The target is holo-[acyl-carrier-protein] synthase.

Target sequence: MKSSFEGFFVFGRHMILGIGSDMVEVARIAALQQKHPTFAQRILCEQEYAQWQSRKACVAFLAKRWAAKEAVFKALGTGLRDGMRFQQVCIENDALGKPEVCLHGAAAQRAAQMGIRVIHLSLSDERNFALAFAVAEGDLTGTV

Starting binder sequence: DEPFRAIIDAATRYVREKAEENGVPVVVRSRMITDEDGDVVRIEVDVRTPERRFRLVFDIDPDGRLSARVEDLN

Modelled complex:
Amino acid sequence: MKSSFEGFFVFGRHMILGIGSDMVEVARIAALQQKHPTFAQRILCEQEYAQWQSRKACVAFLAKRWAAKEAVFKALGTGLRDGMRFQQVCIENDALGKPEVCLHGAAAQRAAQMGIRVIHLSLSDERNFALAFAVAEGDLTGTV
Amino acid sequence: DEPFRAIIDAATRYVREKAEENGVPVVVRSRMITDEDGDVVRIEVDVRTPERRFRLVFDIDPDGRLSARVEDLN
């Protein structure tokens, strides 16, 4: 049967296991990158870094990835800590341009421990802010 | 207020997409809660389906940091 908050059925057998959001000023990210030249490399996974460079190192792109990865870590219930790295969260786009979350390393292990099947991500384009909303979703498969 | 509307739009889009995928009717209502100075301190997105009522809550602390949680309204 349902556990304490653990089984929150939103639409059929899907469970919301966590949600996260983040909003950050683009100017703040610009300042961090200027102050710490390796900032982008520590945030972006290899594929994203190449994308960032191809977009002339656009600060808005970097801000969106920061907000997205912060939102994902919040949905995992951990926040950013030692051992959890932003590069373990990679944001890719499907054929329609929809962002998809791919997890690696400790982030993937945490998601597996929570029973997360997928993390849905929504990104918003604002002139001065990057905003992300993440939903960590699981289902009842493999339980009694 | 523009960034906070974007939160509402993102949350509403998620809920409506999931409702459509599952063939479930849904009603979504949202509001911004302000303090005495007019600063937004909370966003609430209420979701109602035939089976459940729940609320997505986004709290904005005095430092401008966002946190999110789900409240069961049943």

All structures and binding effects described here are computed, not measured.

## Variant 1

With the starting binder as the reference, what do Pro3→Val and Ala11→Val in its helix do?

Prediction: They are expected to hurt binding and are dropped. Valine branches close to the backbone and generally suits a helix less well than alanine. Neither binder is placed reliably on the target, however, so contacts cannot explain the result.

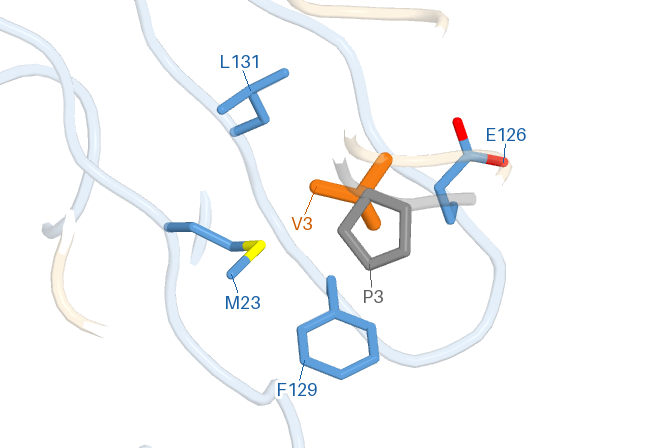
Pro3→Val, with the old side chain in gray, the new one in orange, and target Met23, Glu126, Phe129 and Leu131 in blue. Each close-up shows one of several predicted models, with close polar atoms joined by dashes; the text goes by what most predictions agree on, which may be fewer bonds.

## Variant 2

How does the binder fare with two leucines in its helix, Pro3→Leu and Ile8→Leu?

Prediction: This pair is predicted to weaken binding, so the starting binder remains the reference. Leucine usually favors helices, but the binding mode is uncertain both before and after, leaving the cause open.

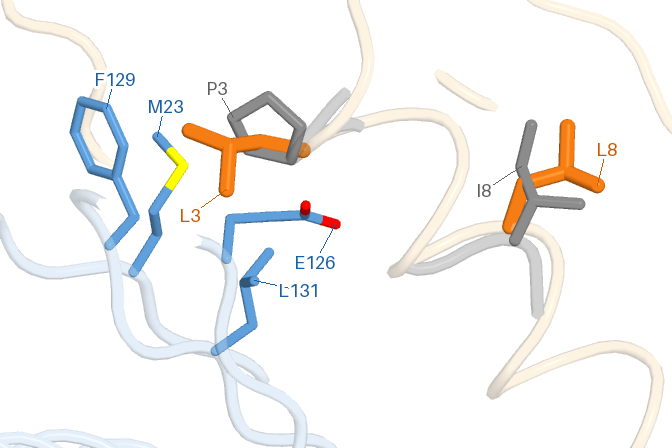
Pro3→Leu and Ile8→Leu, with target Met23, Glu126, Phe129 and Leu131.

## Variant 3

What follows from replacing two acids, with Glu17→Arg in the helix and Asp72→Asn in strand 4?

Prediction: The mutations are predicted to strengthen binding greatly, and both enter the reference. The binder now adopts a well-defined position, where its Arg17 hydrogen-bonds to target His120 and its Asn72 rests against target Phe8. Shedding negative charge may suit a surface that includes target Glu137, and a neutral amide is easier than a carboxylate to place against an aromatic ring. Neither mutation can be credited alone.

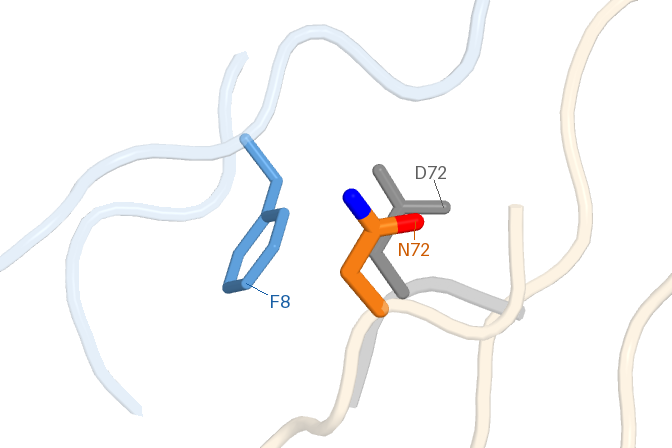
Asp72→Asn, with target Phe8.

## Variant 4

What is the effect of Ala6→Asp in the helix together with Thr49→Tyr in strand 2?

Prediction: They are predicted to diminish binding sharply and are not kept. Binder Ala6 only grazes target Ser124, Glu126 and Leu131, whereas Asp6 presses against the latter two, bringing its negative charge close to that of Glu126. Binder Tyr49 makes fuller contact with target Phe11 than threonine does, but binder Arg52 loses its hydrogen bond to the backbone of target Phe9. Charge repulsion and crowding are both plausible causes.

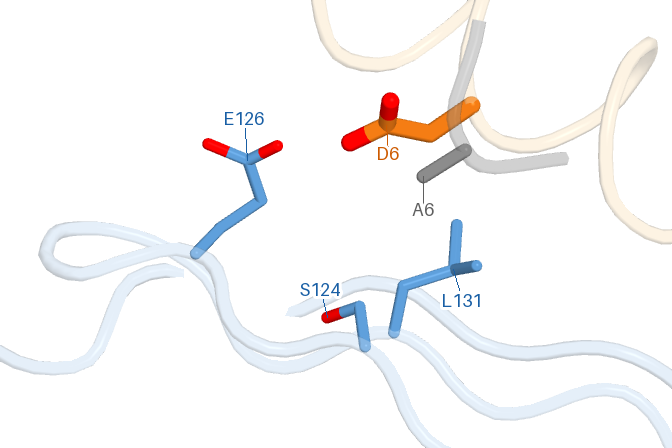
Ala6→Asp, with target Ser124, Glu126 and Leu131.

## Variant 5

How does binding respond to Pro3→Ser and Lys18→Ile, toward opposite ends of the helix?

Prediction: The pair is expected to hurt badly, and the reference stands. There, binder Pro3 lies against target Met23 and Phe129, while binder Lys18 touches target Phe11 and forms a salt bridge with target Glu137. The variant has no dependable placement. Isoleucine cannot make that salt bridge, a likely cost, though losing the proline may also matter.

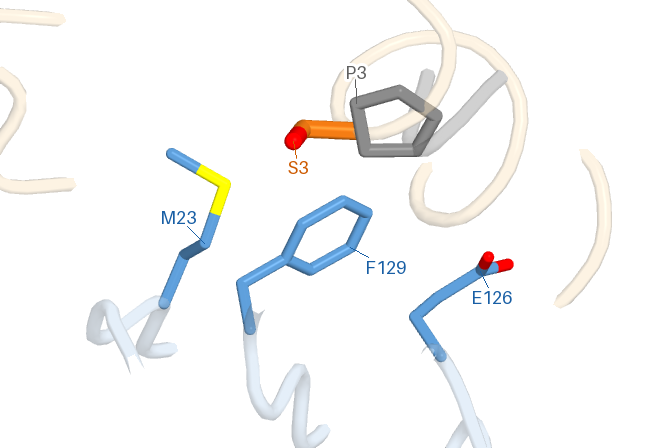
Pro3→Ser, with target Met23, Glu126 and Phe129.

## Variant 6

What happens when two hydrophobic side chains grow, through Ala6→Leu in the helix and Val70→Phe in strand 4?

Prediction: The combination is predicted to weaken binding greatly and is discarded. Binder Leu6 engages target Ser124, Glu126 and Leu131, and binder Phe70 adds target Ile16 to valine's contacts with Phe8 and Ile19. Binder Phe54 also reaches target Phe8. Yet binder Ala10, Tyr14 and Ala68 lose their packing against target Phe133, Glu137 and Gly20, respectively. The added bulk may prop the binder away from the target's strands.

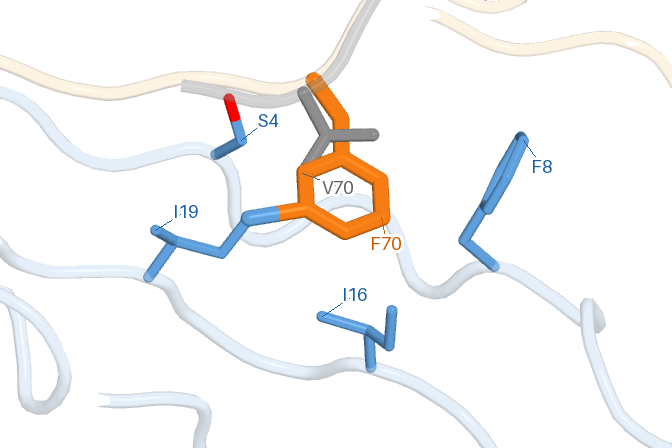
Val70→Phe, with target Ser4, Phe8, Ile16 and Ile19.

## Variant 7

What do Arg52→Met in strand 3 and Leu66→Phe in strand 4 do?

Prediction: They are expected to hurt binding severely, so neither is retained. In the reference, binder Arg52 leans on target Phe9 and hydrogen-bonds to its backbone. Binder Leu66 covers target Ser21, Asp22 and Met23, and its own backbone bonds to target Lys74. The variant cannot be positioned with confidence. A rigid ring may fit leucine's space poorly, and methionine's side chain cannot donate arginine's hydrogen bond.

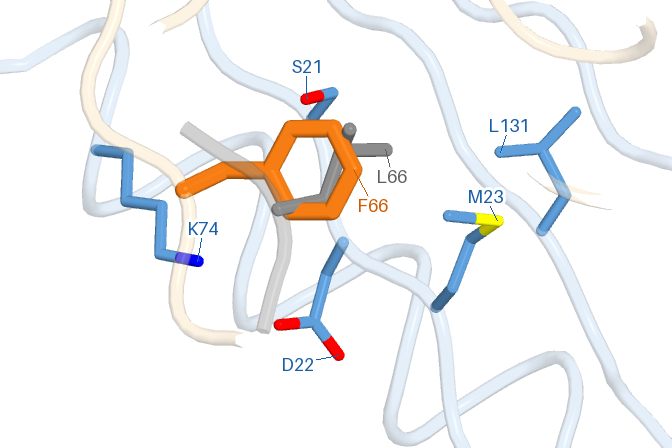
Leu66→Phe, with target Ser21, Asp22, Met23, Lys74 and Leu131.

## Variant 8

What comes of Tyr14→Ser, which keeps a hydroxyl in the middle of the helix but removes the ring?

Prediction: This single mutation is predicted to diminish binding greatly, and tyrosine stays. Binder Tyr14 spreads across target His120, Phe133, Val135 and Glu137 and hydrogen-bonds to that glutamate. With serine, no reliable binding mode emerges. Serine is probably too short either to fill the space or to carry its hydroxyl to the same partner.

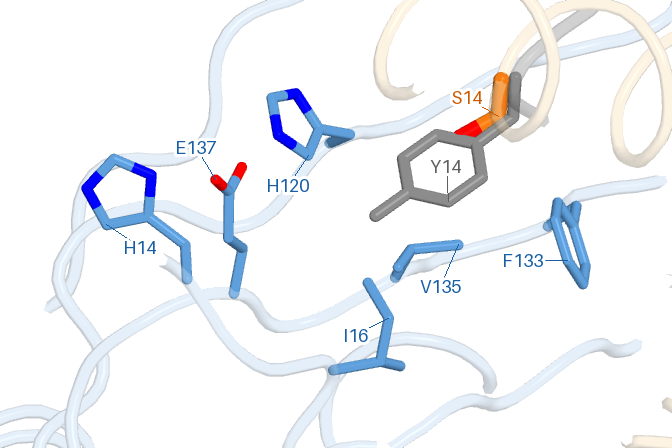
Tyr14→Ser, with target His14, Ile16, His120, Phe133, Val135 and Glu137.

## Variant 9

How does a hydrophobic replacement, Tyr14→Val, fare alongside Glu2→Asp in the binder's opening loop?

Prediction: Binding is predicted to weaken sharply, and the reference is unchanged. The variant's placement is again uncertain. Binder Glu2 only brushes target Glu126, so the tyrosine is the likelier loss, in line with the serine result. Valine offers some hydrophobic surface, but neither the ring's reach nor a hydrogen bond to target Glu137.

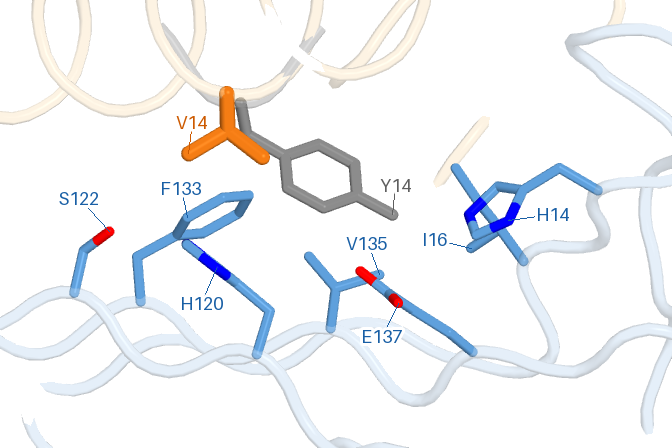
Tyr14→Val laid onto the reference's pose, with target His120, Ser122, Phe133, Val135 and Glu137.

## Variant 10

What results from Phe4→Ile and Ala11→Leu, both in the helix?

Prediction: These mutations are expected to hurt a great deal and are set aside. Binder Phe4 and Ala11 make only glancing contact with target Met23 and Phe133, respectively, and the variant has no trustworthy pose. Such light contacts explain little. The mutations might instead disturb how the helix sits on the binder's own strands.

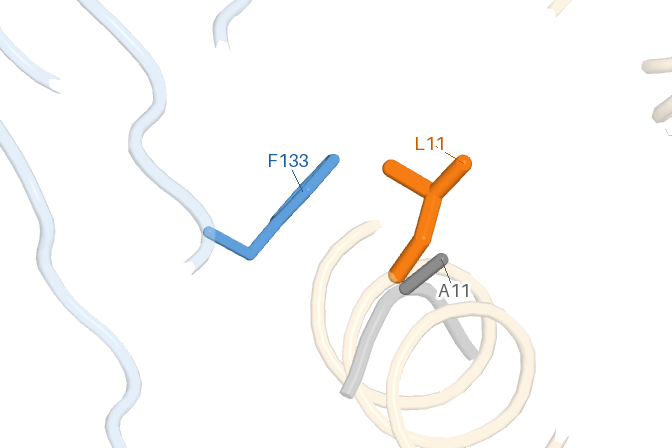
Ala11→Leu, with target Phe133.

## Variant 11

What does exchanging one positive side chain for another, Lys18→Arg, do in the helix?

Prediction: It is predicted to boost binding greatly, and this variant becomes the reference. Binder Arg18 preserves lysine's contact with target Phe11 and salt bridge with target Glu137. It also lies against target His120 and hydrogen-bonds to both that residue and target His14. Arginine's broad, flat guanidinium group can serve several partners at once, which probably explains the gain.

Packing shifts elsewhere too. Binder Tyr14 gains target Phe11 and binder Ala6 gains target Glu126 and Phe129, while binder Ala10, Arg52 and Leu66 ease off target Phe133, Phe9 and Asp22, respectively.

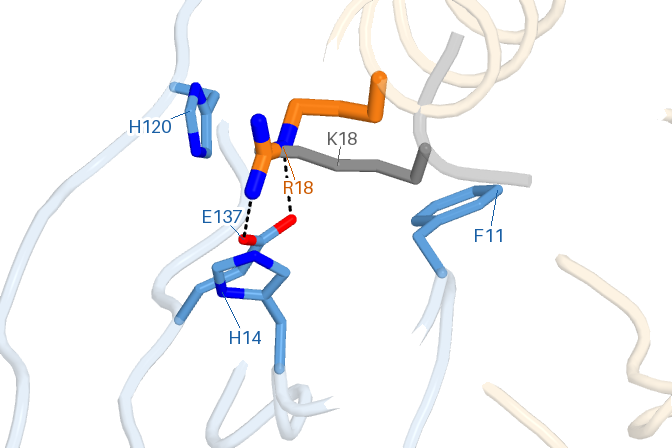
Lys18→Arg, with target Phe11, His14, His120 and Glu137.

## Variant 12

How does a charge reversal in the helix, Arg13→Asp, affect binding?

Prediction: Binding is expected to stay about the same, and the mutation is not adopted. Binder Arg13 hydrogen-bonds to the backbone of target Leu123, whereas Asp13 bonds to target Ser122. Binder Arg17 also picks up bonds to target Ser122 and the backbone of target Leu121. One polar arrangement appears to substitute for another.

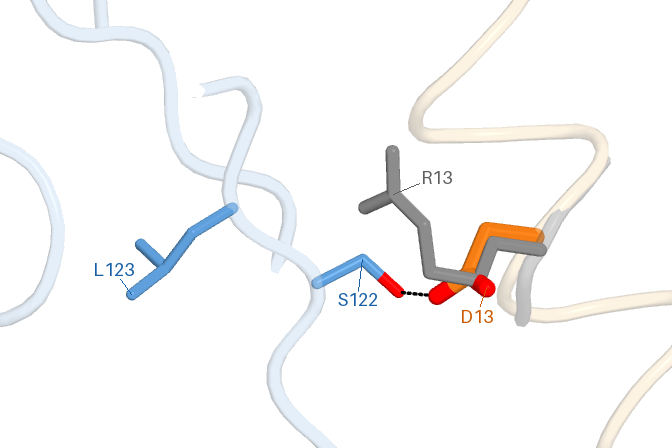
Arg13→Asp, with target Ser122 and Leu123.

## Variant 13

What happens with Glu36→Pro in a binder loop and Arg52→Gln in strand 3?

Prediction: Little change in binding is predicted, so the reference stands. Binder position 36 has no lasting contact with the target in either form. Binder Gln52 keeps the hydrogen bond to the backbone of target Phe9, while its packing moves from target Phe8 to Phe9 and Val10. Binder Tyr14 loses its packing against target Glu137. A neutral hydrogen-bond donor seems sufficient at position 52.

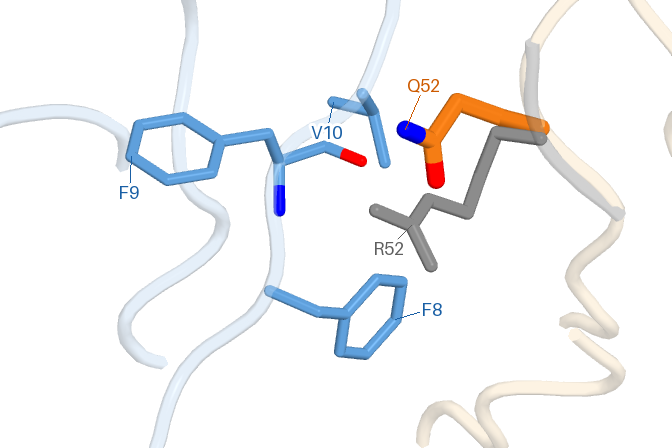
Arg52→Gln, with target Phe8, Phe9 and Val10.

## Variant 14

What is the effect of two new aromatic rings, Pro3→Tyr in the helix and Val24→Phe in the loop after it?

Prediction: They are predicted to diminish binding and are dropped. Binder Tyr3 retains proline's contact with target Met23 but not with Phe129. Binder Phe24 meets target Phe11, as valine already does, while binder Val15 loses touch with that ring. The larger side chains may displace existing packing without adding partners.

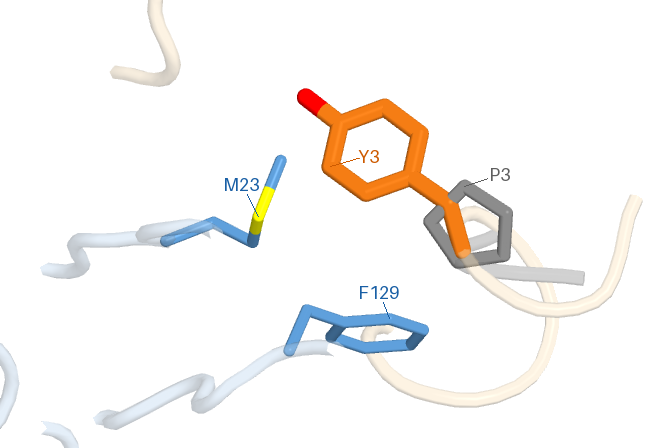
Pro3→Tyr, with target Met23 and Phe129.

## Variant 15

How do Ala19→Ile in the helix and Arg52→Lys in strand 3 fare together?

Prediction: The pair is expected to hurt binding greatly, and neither is carried forward. In the reference, binder Ala19 sits against target Phe11, and binder Arg52 touches target Phe8 and bonds to the backbone of Phe9. The variant's position on the target is unresolved. Since position 52 tolerates glutamine, crowding by isoleucine is a reasonable suspicion, although lysine may contribute.

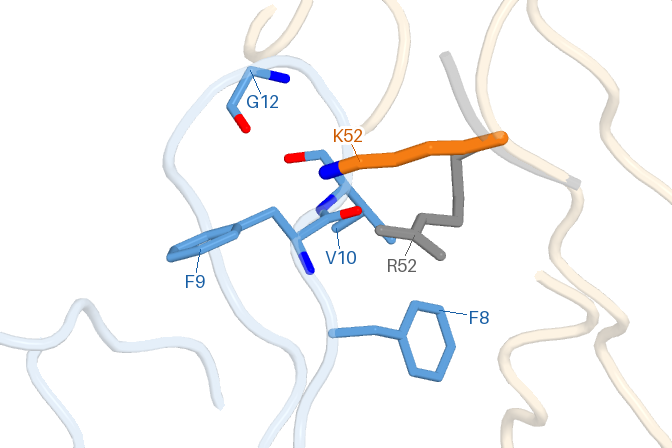
Arg52→Lys laid onto the reference's pose, with target Phe8, Phe9, Val10 and Gly12.

## Variant 16

What does Ala19→Phe do on its own?

Prediction: It is predicted to weaken binding sharply, so alanine stays. Binder Phe19 still contacts target Phe11, but binder Tyr14 and Val15 both lose that ring, and Tyr14 also stops packing against target Glu137. A small residue at position 19 apparently leaves room for its neighbors to close around target Phe11, which would fit the isoleucine result too.

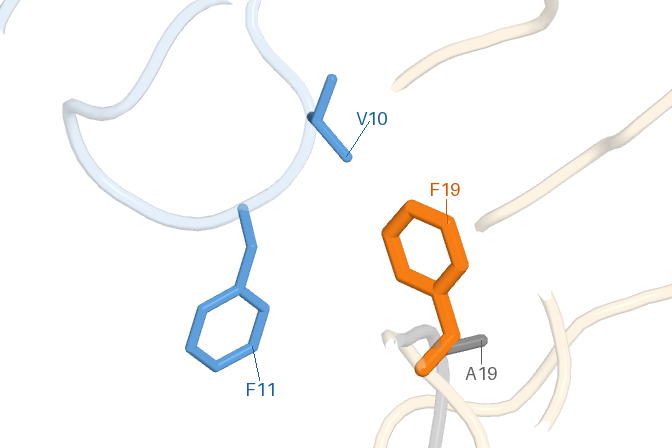
Ala19→Phe, with target Val10 and Phe11.

## Variant 17

How does binding respond to Arg69→His in strand 4?

Prediction: Predicted binding is essentially unchanged, and the reference keeps arginine. Either side chain only skims target Ile19, which suggests that this position contributes little directly. Binder Leu66 regains contact with target Asp22, without evident benefit.

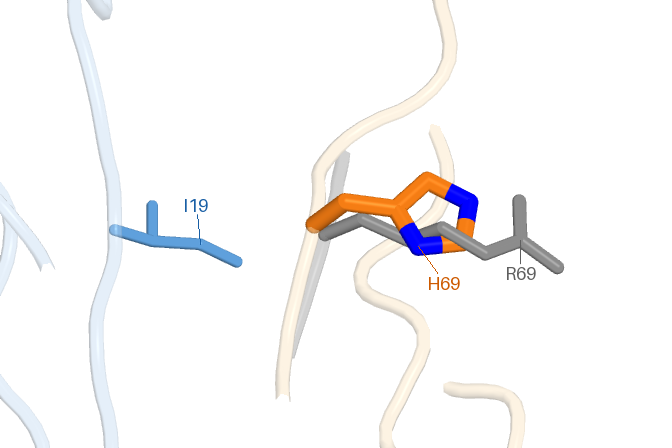
Arg69→His, with target Ile19.

## Variant 18

What follows from Thr49→Phe in strand 2 and Leu66→Lys in strand 4?

Prediction: Together they are predicted to diminish binding severely and are discarded. In the reference, binder Thr49 adjoins target Phe11, while binder Leu66 rests on target Ser21 and bonds through its backbone to target Lys74. The variant finds no convincing placement. Phenylalanine may crowd target Phe11, as tyrosine at position 49 also might, and the new lysine could be repelled by target Lys74. The two effects cannot be separated.

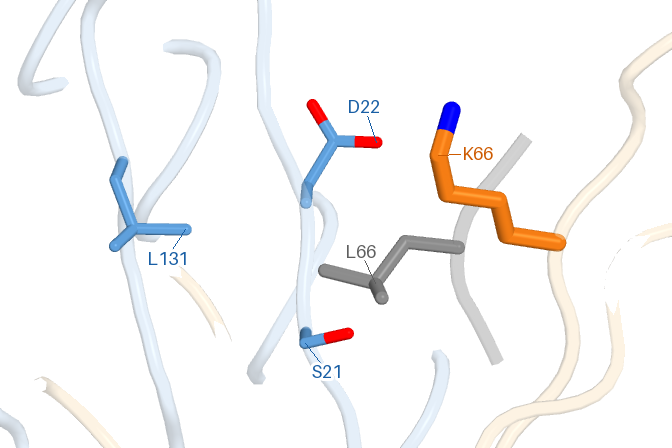
Leu66→Lys, with target Ser21, Asp22 and Leu131.

## Variant 19

What happens when Phe58→Ile in strand 3 accompanies Arg69→His?

Prediction: The pair is expected to help binding, and both mutations join the reference. Binder Ile58 keeps phenylalanine's contact with target Phe133 but gives up target Ser21. Binder His69 still only skims target Ile19, and binder Leu66 regains target Asp22. Because Arg69→His alone makes little difference and restores that same contact, Phe58→Ile is the likelier source of the gain. Isoleucine suits strands and may fit more comfortably, but the contacts offer no clear explanation.

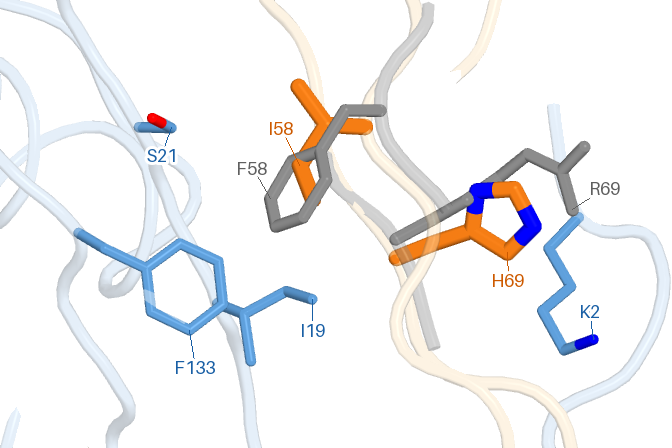
Phe58→Ile and Arg69→His, with target Lys2, Ile19, Ser21 and Phe133.

## What the target wants

The best design overall carries Glu17→Arg, Lys18→Arg, Phe58→Ile, Arg69→His and Asp72→Asn, and is predicted to bind far more strongly than the starting binder.

Final binder sequence: DEPFRAIIDAATRYVRRRAEENGVPVVVRSRMITDEDGDVVRIEVDVRTPERRFRLVIDIDPDGRLSAHVENLN

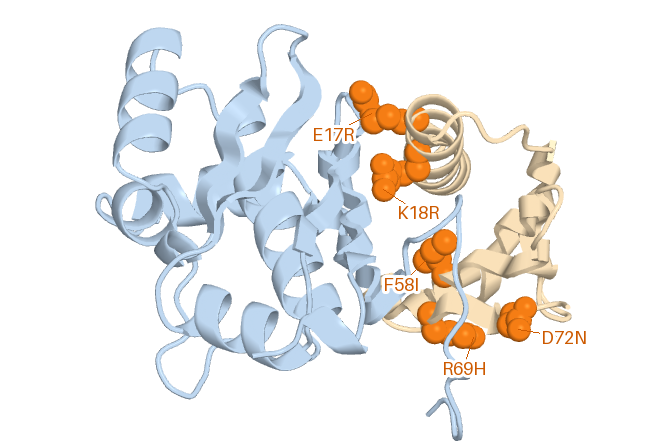
The whole final complex, with the target in pale blue, the binder in pale orange and side chains that differ from the start as orange spheres.

The predictions most clearly favor two anchors on the binder's helix. Tyrosine at 14 covers target Phe11, His120, Phe133 and Val135 and hydrogen-bonds to Glu137. Arginine at 18 pairs with that same glutamate while bonding to target His14 and His120.

Around these anchors, they favor snug, largely hydrophobic packing. Binder Val15, Ala19, Asn22, Val24, Thr49 and Phe54 surround target Phe11, with position 19 best kept small. Binder Ala11, Leu56 and Ile58 meet target Phe133, binder Pro3 meets target Met23, and binder Leu66, Ala68 and Val70 run along the target from Asp22 to Ile16.

At the edges, arginine at binder position 17 and asparagine at 72 are jointly preferred to acids, although Arg17 ends up beside the like-charged target Lys98, so its earlier bond to target His120 may not be essential. Binder position 52 accepts arginine or glutamine as a donor to the backbone of target Phe9, and positions 13 and 69 tolerate the replacements tried.

The predictions argue against shrinking binder Tyr14 or enlarging Ala19. With less certainty, since these mutations come in pairs, they also disfavor replacing binder Pro3 or Leu66, placing an acid beside target Glu126, and adding bulk at binder positions 6, 11, 24, 49 or 70.